# Side-chain swaps in a minibinder against the mercuric resistance operon regulatory protein

The target is the mercuric resistance operon regulatory protein from Alphaproteobacteria.

Target sequence: MAGMTISKLAQAGGVGVETVRYYQRRGLLALPERGGGRALSGGVRRYDDEDVRRLRFIRSAQLAGFTLDAIGELLSLDAGEDRVRARQLAAERLTALDAKIAELQRARAVLQKLALECESSGMGPCPILSSFDDAAESRPQTGGVTAL

Starting binder sequence: QNLANLSFREKFRLFLPLLREEIDRARARGNTNARAIVSAAFDAFMAEAERNGDMTLEEYEEAMSEAGAFFDRVDAEDEALEARRRRRRRRHS

Backbone model:
Amino acid sequence: MAGMTISKLAQAGGVGVETVRYYQRRGLLALPERGGGRALSGGVRRYDDEDVRRLRFIRSAQLAGFTLDAIGELLSLDAGEDRVRARQLAAERLTALDAKIAELQRARAVLQKLALECESSGMGPCPILSSFDDAAESRPQTGGVTAL
Amino acid sequence: QNLANLSFREKFRLFLPLLREEIDRARARGNTNARAIVSAAFDAFMAEAERNGDMTLEEYEEAMSEAGAFFDRVDAEDEALEARRRRRRRRHS
């Protein structure tokens, strides 16, 4: 099977070509030799299904909030001997994501209530602005207990 | 007043004109590989923003799209300059 061009690789990964090139410069994707095997320019670099799988992995991890440095570490652990470390990194990231989700859900709930109050009152200062000023000023110092 | 107070989007919008100036200076010195200059500067800019937690994924994707368009223009300019150099050599050979 003939390999695909960088444009087709980028399309398969749901990113632009410059994103693929950036991943290559960061050492996350291979930069294959140009076709023809000569030092002279003019050949086209070709990519295969393994490149697509790696690109999709990088993209998925980035969407989950991993930095490219952390993704590089995950890829280096892919040799199989250090699955414990890879699971630790994933667990840490999952914990951070869960905390962020809870924070966003609380913020959404506050805004939802304030938006209803602002609409129903119709007069006077909008409580949305007052609530953000109060929250920024009265930041709690105690550790909260997560209610589930 | 301080660059540390600017959002990622504001920093990126200041960054691109500086890249253009760097390309112009390099070309004035006879350097015909502007793409290498811009790639190195862009990579450093993005790596610093990532380390600082400065950008959202949406801002990242916007920056990559804008950088792609900018790099395409730089490549076209280099190609045009190379074509002009080829025509001059044929006239003098």

All structures and binding outcomes here are predictions, with no experimental measurements behind them.

## Design 1: F42M+M46I

Both swaps fall in the binder's second helix, where F42 grazes the target's Y22 and R25, and M46 rests against Y22. In simulations of the complex, F42M+M46I is predicted to bind less favorably than the starting binder, which remains the parent sequence for the next design.

The variant has no reliable placement on the target. Shorter, branched isoleucine may fit against the tyrosine ring less well than methionine, but the effects of the two swaps cannot be separated.

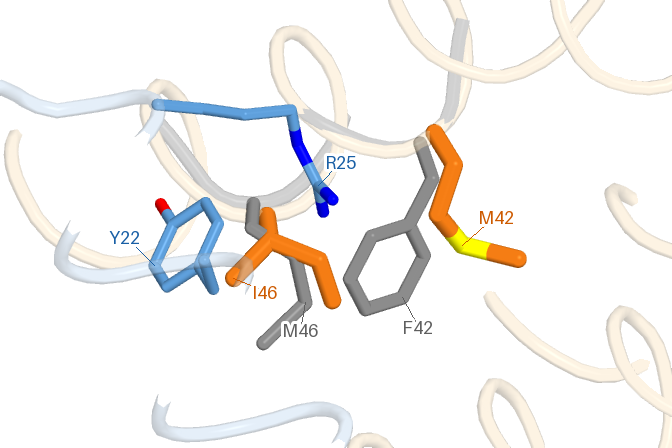
F42M+M46I is overlaid on the parent's pose, with old side chains in gray, new ones in orange, and target residues Y22 and R25 in blue. Here and below, any dashes link polar atoms that lie close in one sampled model; the text follows the consensus of the predictions, so the two can differ.

## Design 2: I23V

The binder's I23 sits in the first helix and makes no lasting contact with the target. The predicted verdict on I23V is a roughly equivalent binder, and the parent sequence keeps isoleucine.

Valine does not engage the target either, although elsewhere the binder's L57 gains a contact with target R59. Removing a little bulk away from the interface appears to matter little.

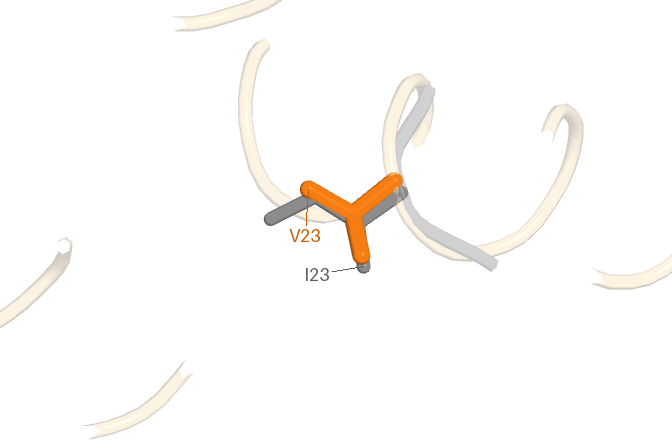
I23V is shown with no target residue near enough to draw.

## Design 3: E50Y

E50, in the binder's second helix, forms a salt bridge with the target's R26, lies against T67 and L68, and hydrogen-bonds to the backbone of L68. E50Y is predicted to strongly disfavor complex formation, so it is dropped.

No dependable bound arrangement emerges. A carboxylate can both pair with arginine and accept a hydrogen bond from a backbone amide, and a bulky, neutral tyrosine probably cannot fill this double role.

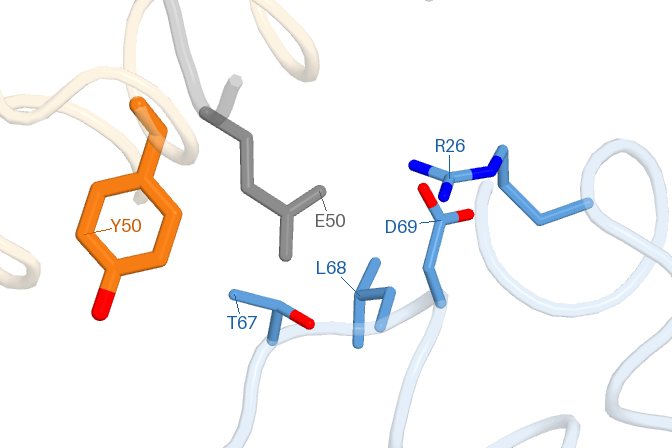
E50Y is overlaid on the parent's pose beside target R26, T67, L68 and D69.

## Design 4: D43N

Also in the second helix, the binder's D43 touches the target's Y22 and forms a salt bridge with R25. Owing to D43N, the modelled complex weakens greatly, and aspartate stays.

The variant's position on the target is uncertain. Asparagine has nearly the size and shape of aspartate but is neutral, which suggests that the charge facing target R25 is what matters.

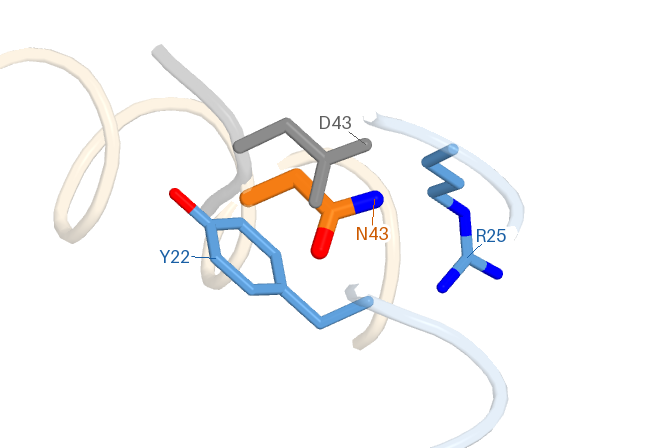
D43N is shown with target Y22 and R25.

## Design 5: M46W

This swap puts tryptophan in place of the binder's M46, which leans on target Y22. For predicted binding, M46W is very harmful, and the parent sequence is unchanged.

There is no trustworthy structure from which to read new contacts. Aromatic rings can stack on tyrosine, but only with room and suitable geometry. A slender, flexible methionine may fit where a rigid indole cannot.

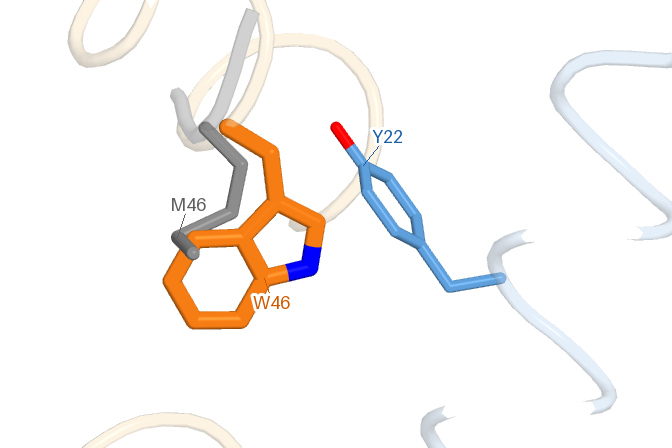
M46W is overlaid on the parent's pose next to target Y22.

## Design 6: Y60R

Y60, in the binder's third helix, sits against the target's Y22 and Q62. From simulations, the Y60R variant is expected to bind less favorably than the parent sequence and is set aside.

The binder finds no well-defined position. Arginine replaces a broad aromatic surface with a flexible, charged chain, which plausibly makes a poorer partner for the target's tyrosine.

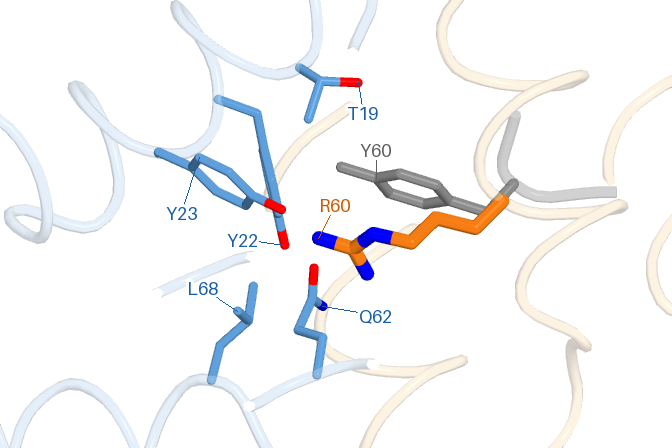
Y60R is shown among target T19, Y22, Y23, Q62 and L68.

## Design 7: D43W

Tryptophan now replaces the binder's D43, the neighbor of target Y22 and salt-bridge partner of target R25. The computed verdict is a severely impaired binder, so the swap is not kept.

How this variant would dock is unresolved. Like asparagine, tryptophan removes the negative charge, and its larger surface apparently offers no compensation.

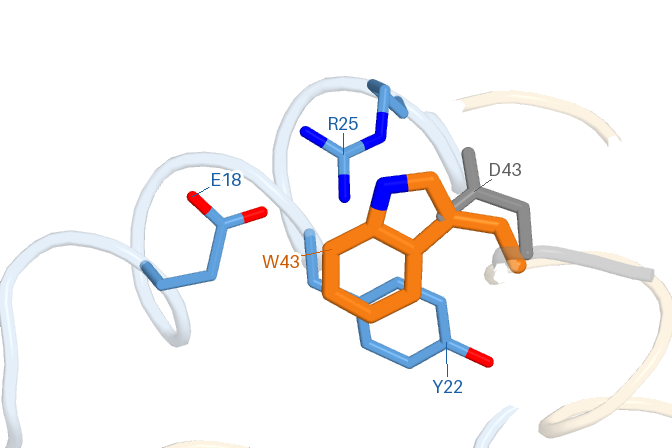
D43W is overlaid on the parent's pose near target E18, Y22 and R25.

## Design 8: D43H+M46R

The binder's D43 and M46 both contact target Y22, and D43 also pairs with target R25. Together, D43H+M46R is expected to strongly disfavor complex formation, and neither swap carries forward.

No convincing complex results. Removing an acid and adding an arginine near the target's R25 and R26 could turn attraction into repulsion, though the share of each swap is unknown.

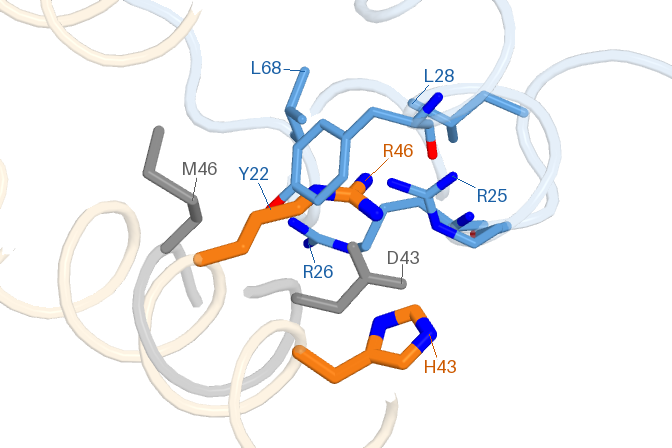
D43H+M46R is overlaid on the parent's pose with target Y22, R25, R26, L28 and L68.

## Design 9: E61P

E61, in the binder's third helix, makes a salt bridge with target R59. With E61P, the predicted complex weakens, and the parent sequence stands.

The new contacts cannot be assigned with confidence. Proline removes the charge and also lacks the backbone NH needed for helical hydrogen bonding, so either a lost ion pair or a distorted helix could be responsible.

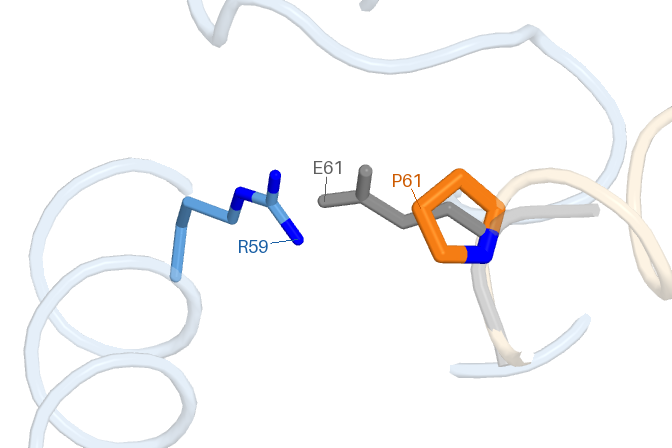
E61P is overlaid on the parent's pose beside target R59.

## Design 10: E50F

Phenylalanine replaces the binder's E50, which links the target's R26 to T67 and the backbone of L68. For modelled binding, E50F is highly damaging, and glutamate is retained.

Again the binder lacks a clear docking position. Both aromatic replacements fare alike, consistent with a site that needs charge and hydrogen bonding more than added hydrophobic surface.

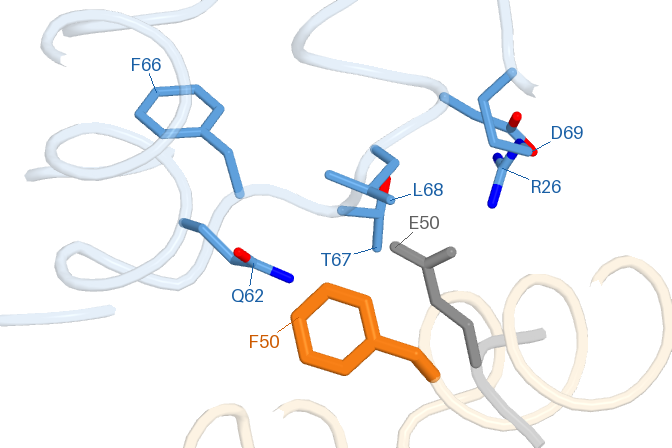
E50F is overlaid on the parent's pose with target residues including R26, T67 and L68.

## Design 11: E61D+R85Q

Both positions lie in the binder's third helix: E61 pairs with target R59, while R85 has no persistent target contact. In simulations, E61D+R85Q is predicted to bind more favorably than the parent sequence, and this design takes its place.

D61 keeps the salt bridge, and Q85 stays off the interface. The shorter acid may give up less freedom on pairing, while losing a positive charge may ease the approach to an arginine-rich site. The contacts alone do not explain the gain, and neither swap is tested separately.

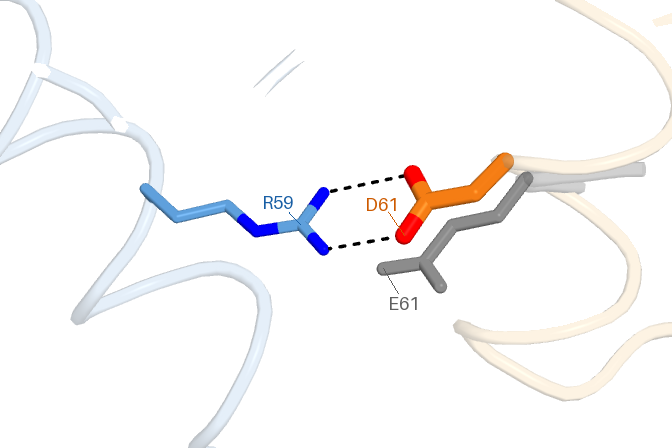
E61D is shown with target R59.

## Design 12: E50I+M64H

The binder's E50 engages target R26, T67 and L68, while its M64, in the third helix, lies against target Y22. The predicted verdict on E50I+M64H is a greatly impaired binder, and both swaps are discarded.

The bound geometry is left in doubt. Isoleucine removes the same carboxylate as the aromatic swaps at position 50, which may be enough to explain the result, although the more polar histidine could contribute.

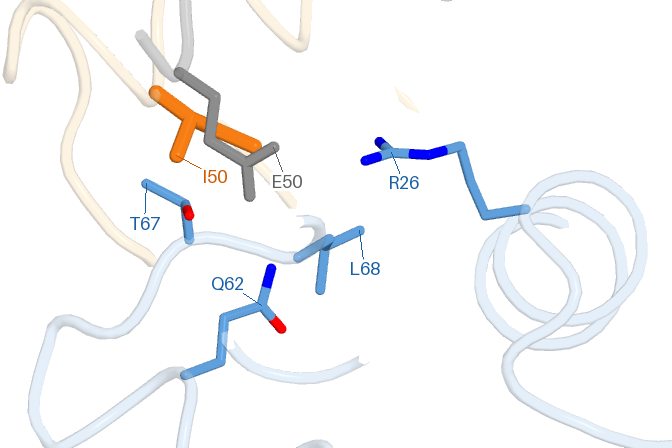
E50I is overlaid on the parent's pose near target R26, Q62, T67 and L68.

## Design 13: Y60D+M64L

One helical turn apart, the binder's Y60 and M64 both touch target Y22, and Y60 also reaches target Q62. Y60D+M64L is predicted to disfavor complex formation and is not adopted.

D60 only brushes the target's Q62 and loses Y22, whereas L64 contacts target T19 and Y22. Since leucine preserves the packing at its position, the missing ring seems the likelier cause, though this pair cannot establish that.

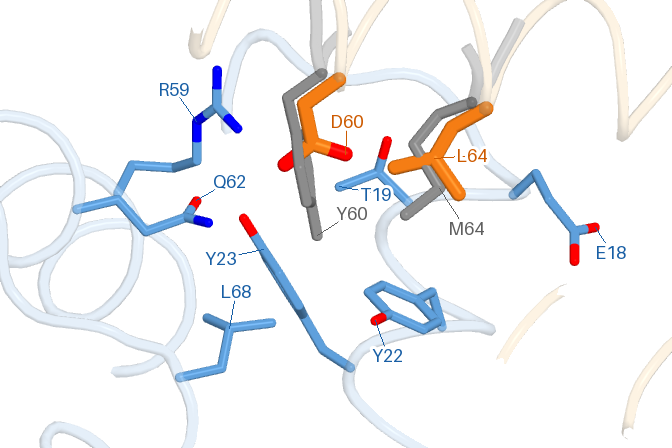
Y60D+M64L is shown with target residues including T19, Y22 and Q62.

## Design 14: L57A

L57, in the binder's third helix, nestles against the target's R59, Q62 and L63. Owing to L57A, the computed complex weakens sharply, so leucine stays.

The variant cannot be placed reliably. Alanine suits helices well, so the likely problem is lost packing: a methyl group cannot cover the surface that leucine does.

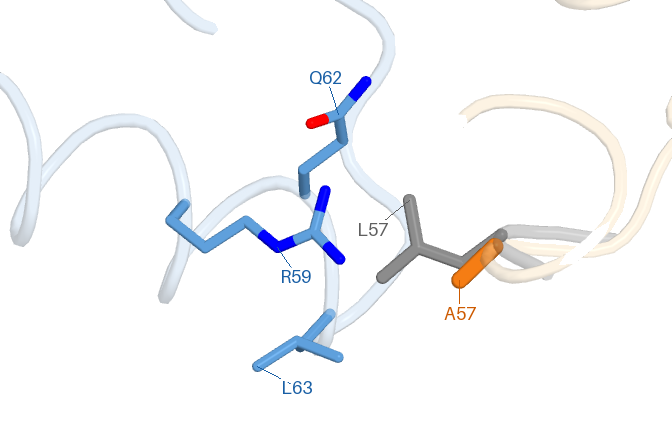
L57A is overlaid on the parent's pose beside target R59, Q62 and L63.

## Design 15: Y60F

This swap removes just the hydroxyl from the binder's Y60, which contacts target Y22 and Q62. For predicted binding, Y60F is beneficial, and it joins E61D+R85Q in the parent sequence.

F60 keeps both contacts and adds the target's T19 and L68. Without a hydroxyl that needs room and a hydrogen-bond partner, the ring may settle more snugly. A preference for a nonpolar ring also fits the results with arginine and aspartate here.

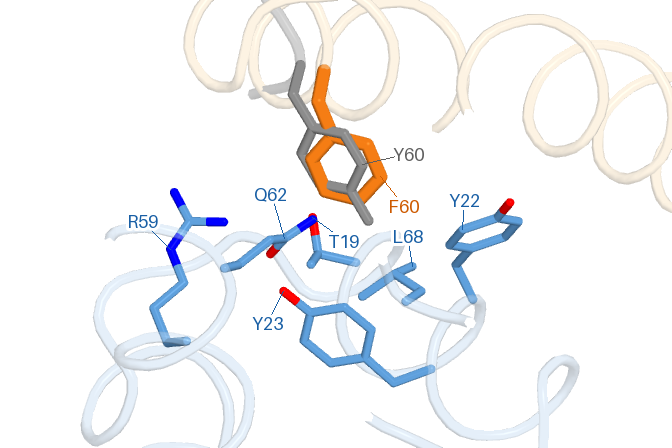
Y60F is shown among target T19, Y22, Y23, R59, Q62 and L68.

## Design 16: F60Q+G68K

The binder's F60 meets target T19, Y22, Q62 and L68, while the binder's G68, further along the third helix, skims target E18. In simulations, F60Q+G68K is predicted to bind less favorably than the parent sequence, which is retained.

Q60 hydrogen-bonds to target Q62 but loses the ring's packing, and K68 lies against target E18 without forming a salt bridge. The new contacts probably do not repay the loss of nonpolar surface, although lysine may carry its own cost.

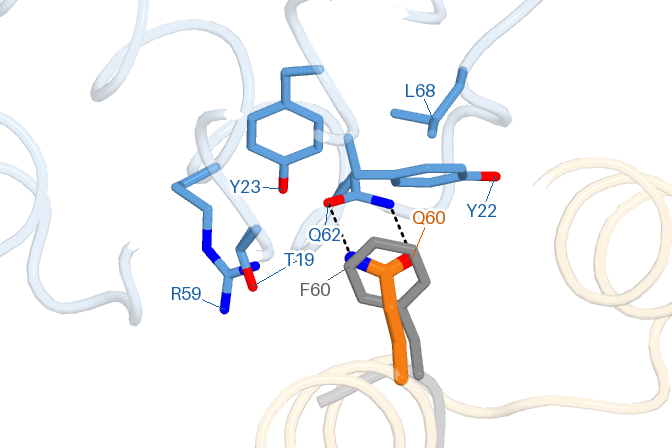
F60Q is shown with target residues including T19, Y22, Q62 and L68.

## Design 17: F42K+M46Q

In the binder's second helix, F42 lightly touches target Y22 and R25, and M46 rests on Y22. The computed verdict on F42K+M46Q is a much poorer binder, and the parent sequence is kept.

The binder shifts on the target. K42 forms a salt bridge with target E18, while Q46 hydrogen-bonds to target E18 and R25 and still touches Y22. The binder's E50 and D61 gain hydrogen bonds to target Y22 and T19, respectively, and its M64 reaches target E18. Meanwhile, the binder's R35 loses its salt bridge to target E18 and moves away from the like charges of target R21 and R25.

New polar contacts need not improve an interface. Here they may fail to offset the cost of shedding water and disturbing the earlier fit, and neither swap can be blamed alone.

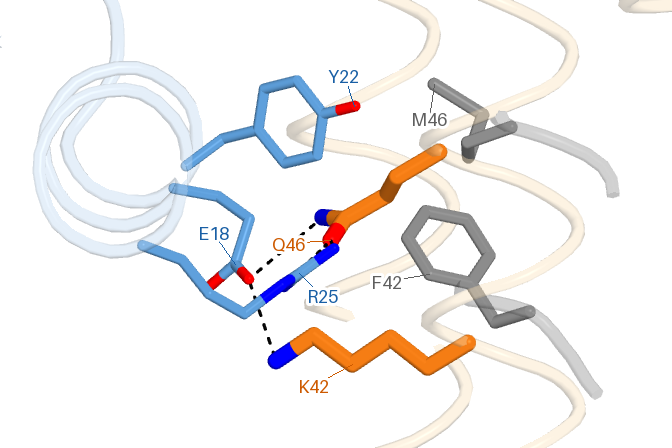
F42K+M46Q is shown with target E18, Y22 and R25, with the parent overlaid on the new pose.

## What this target wants from a binder

The best design overall is design 15, carrying Y60F+E61D+R85Q, and it is predicted to bind far better than the starting binder.

Final binder sequence: QNLANLSFREKFRLFLPLLREEIDRARARGNTNARAIVSAAFDAFMAEAERNGDMTLEEFDEAMSEAGAFFDRVDAEDEALEARQRRRRRRHS

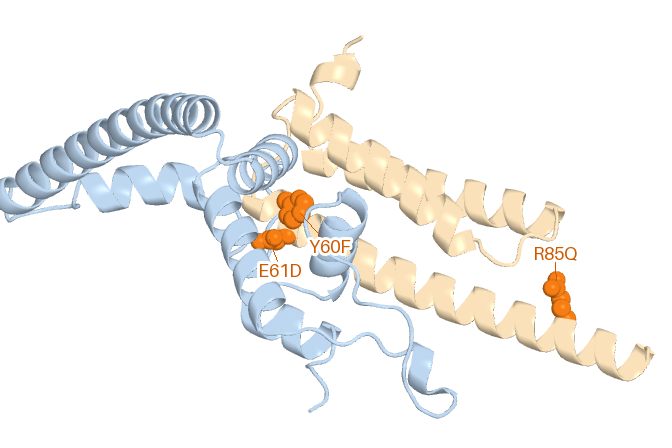
The final complex shows the target in pale blue, the binder in pale orange, and the Y60F, E61D and R85Q side chains as orange spheres.

The predictions favor acidic side chains facing the target's arginines: binder D43 with R25, E50 with R26, and D61 with R59. E50 also hydrogen-bonds to the target's L68 backbone and appears valuable despite the nearby negative charge of target D69.

They also favor closely fitted nonpolar side chains on the binder: leucine at 57, phenylalanine at 60, and a flexible methionine at 46 against target Y22. The binder's M64 contacts target T19 and Y22, and its R35 and F71 meet target E18, but none of these three is tested alone.

The changes to avoid, by these predictions, are removing the acids, shrinking L57, putting a bulky ring at 46 or proline at 61, and trading the nonpolar packing around target Y22 for polar or charged groups.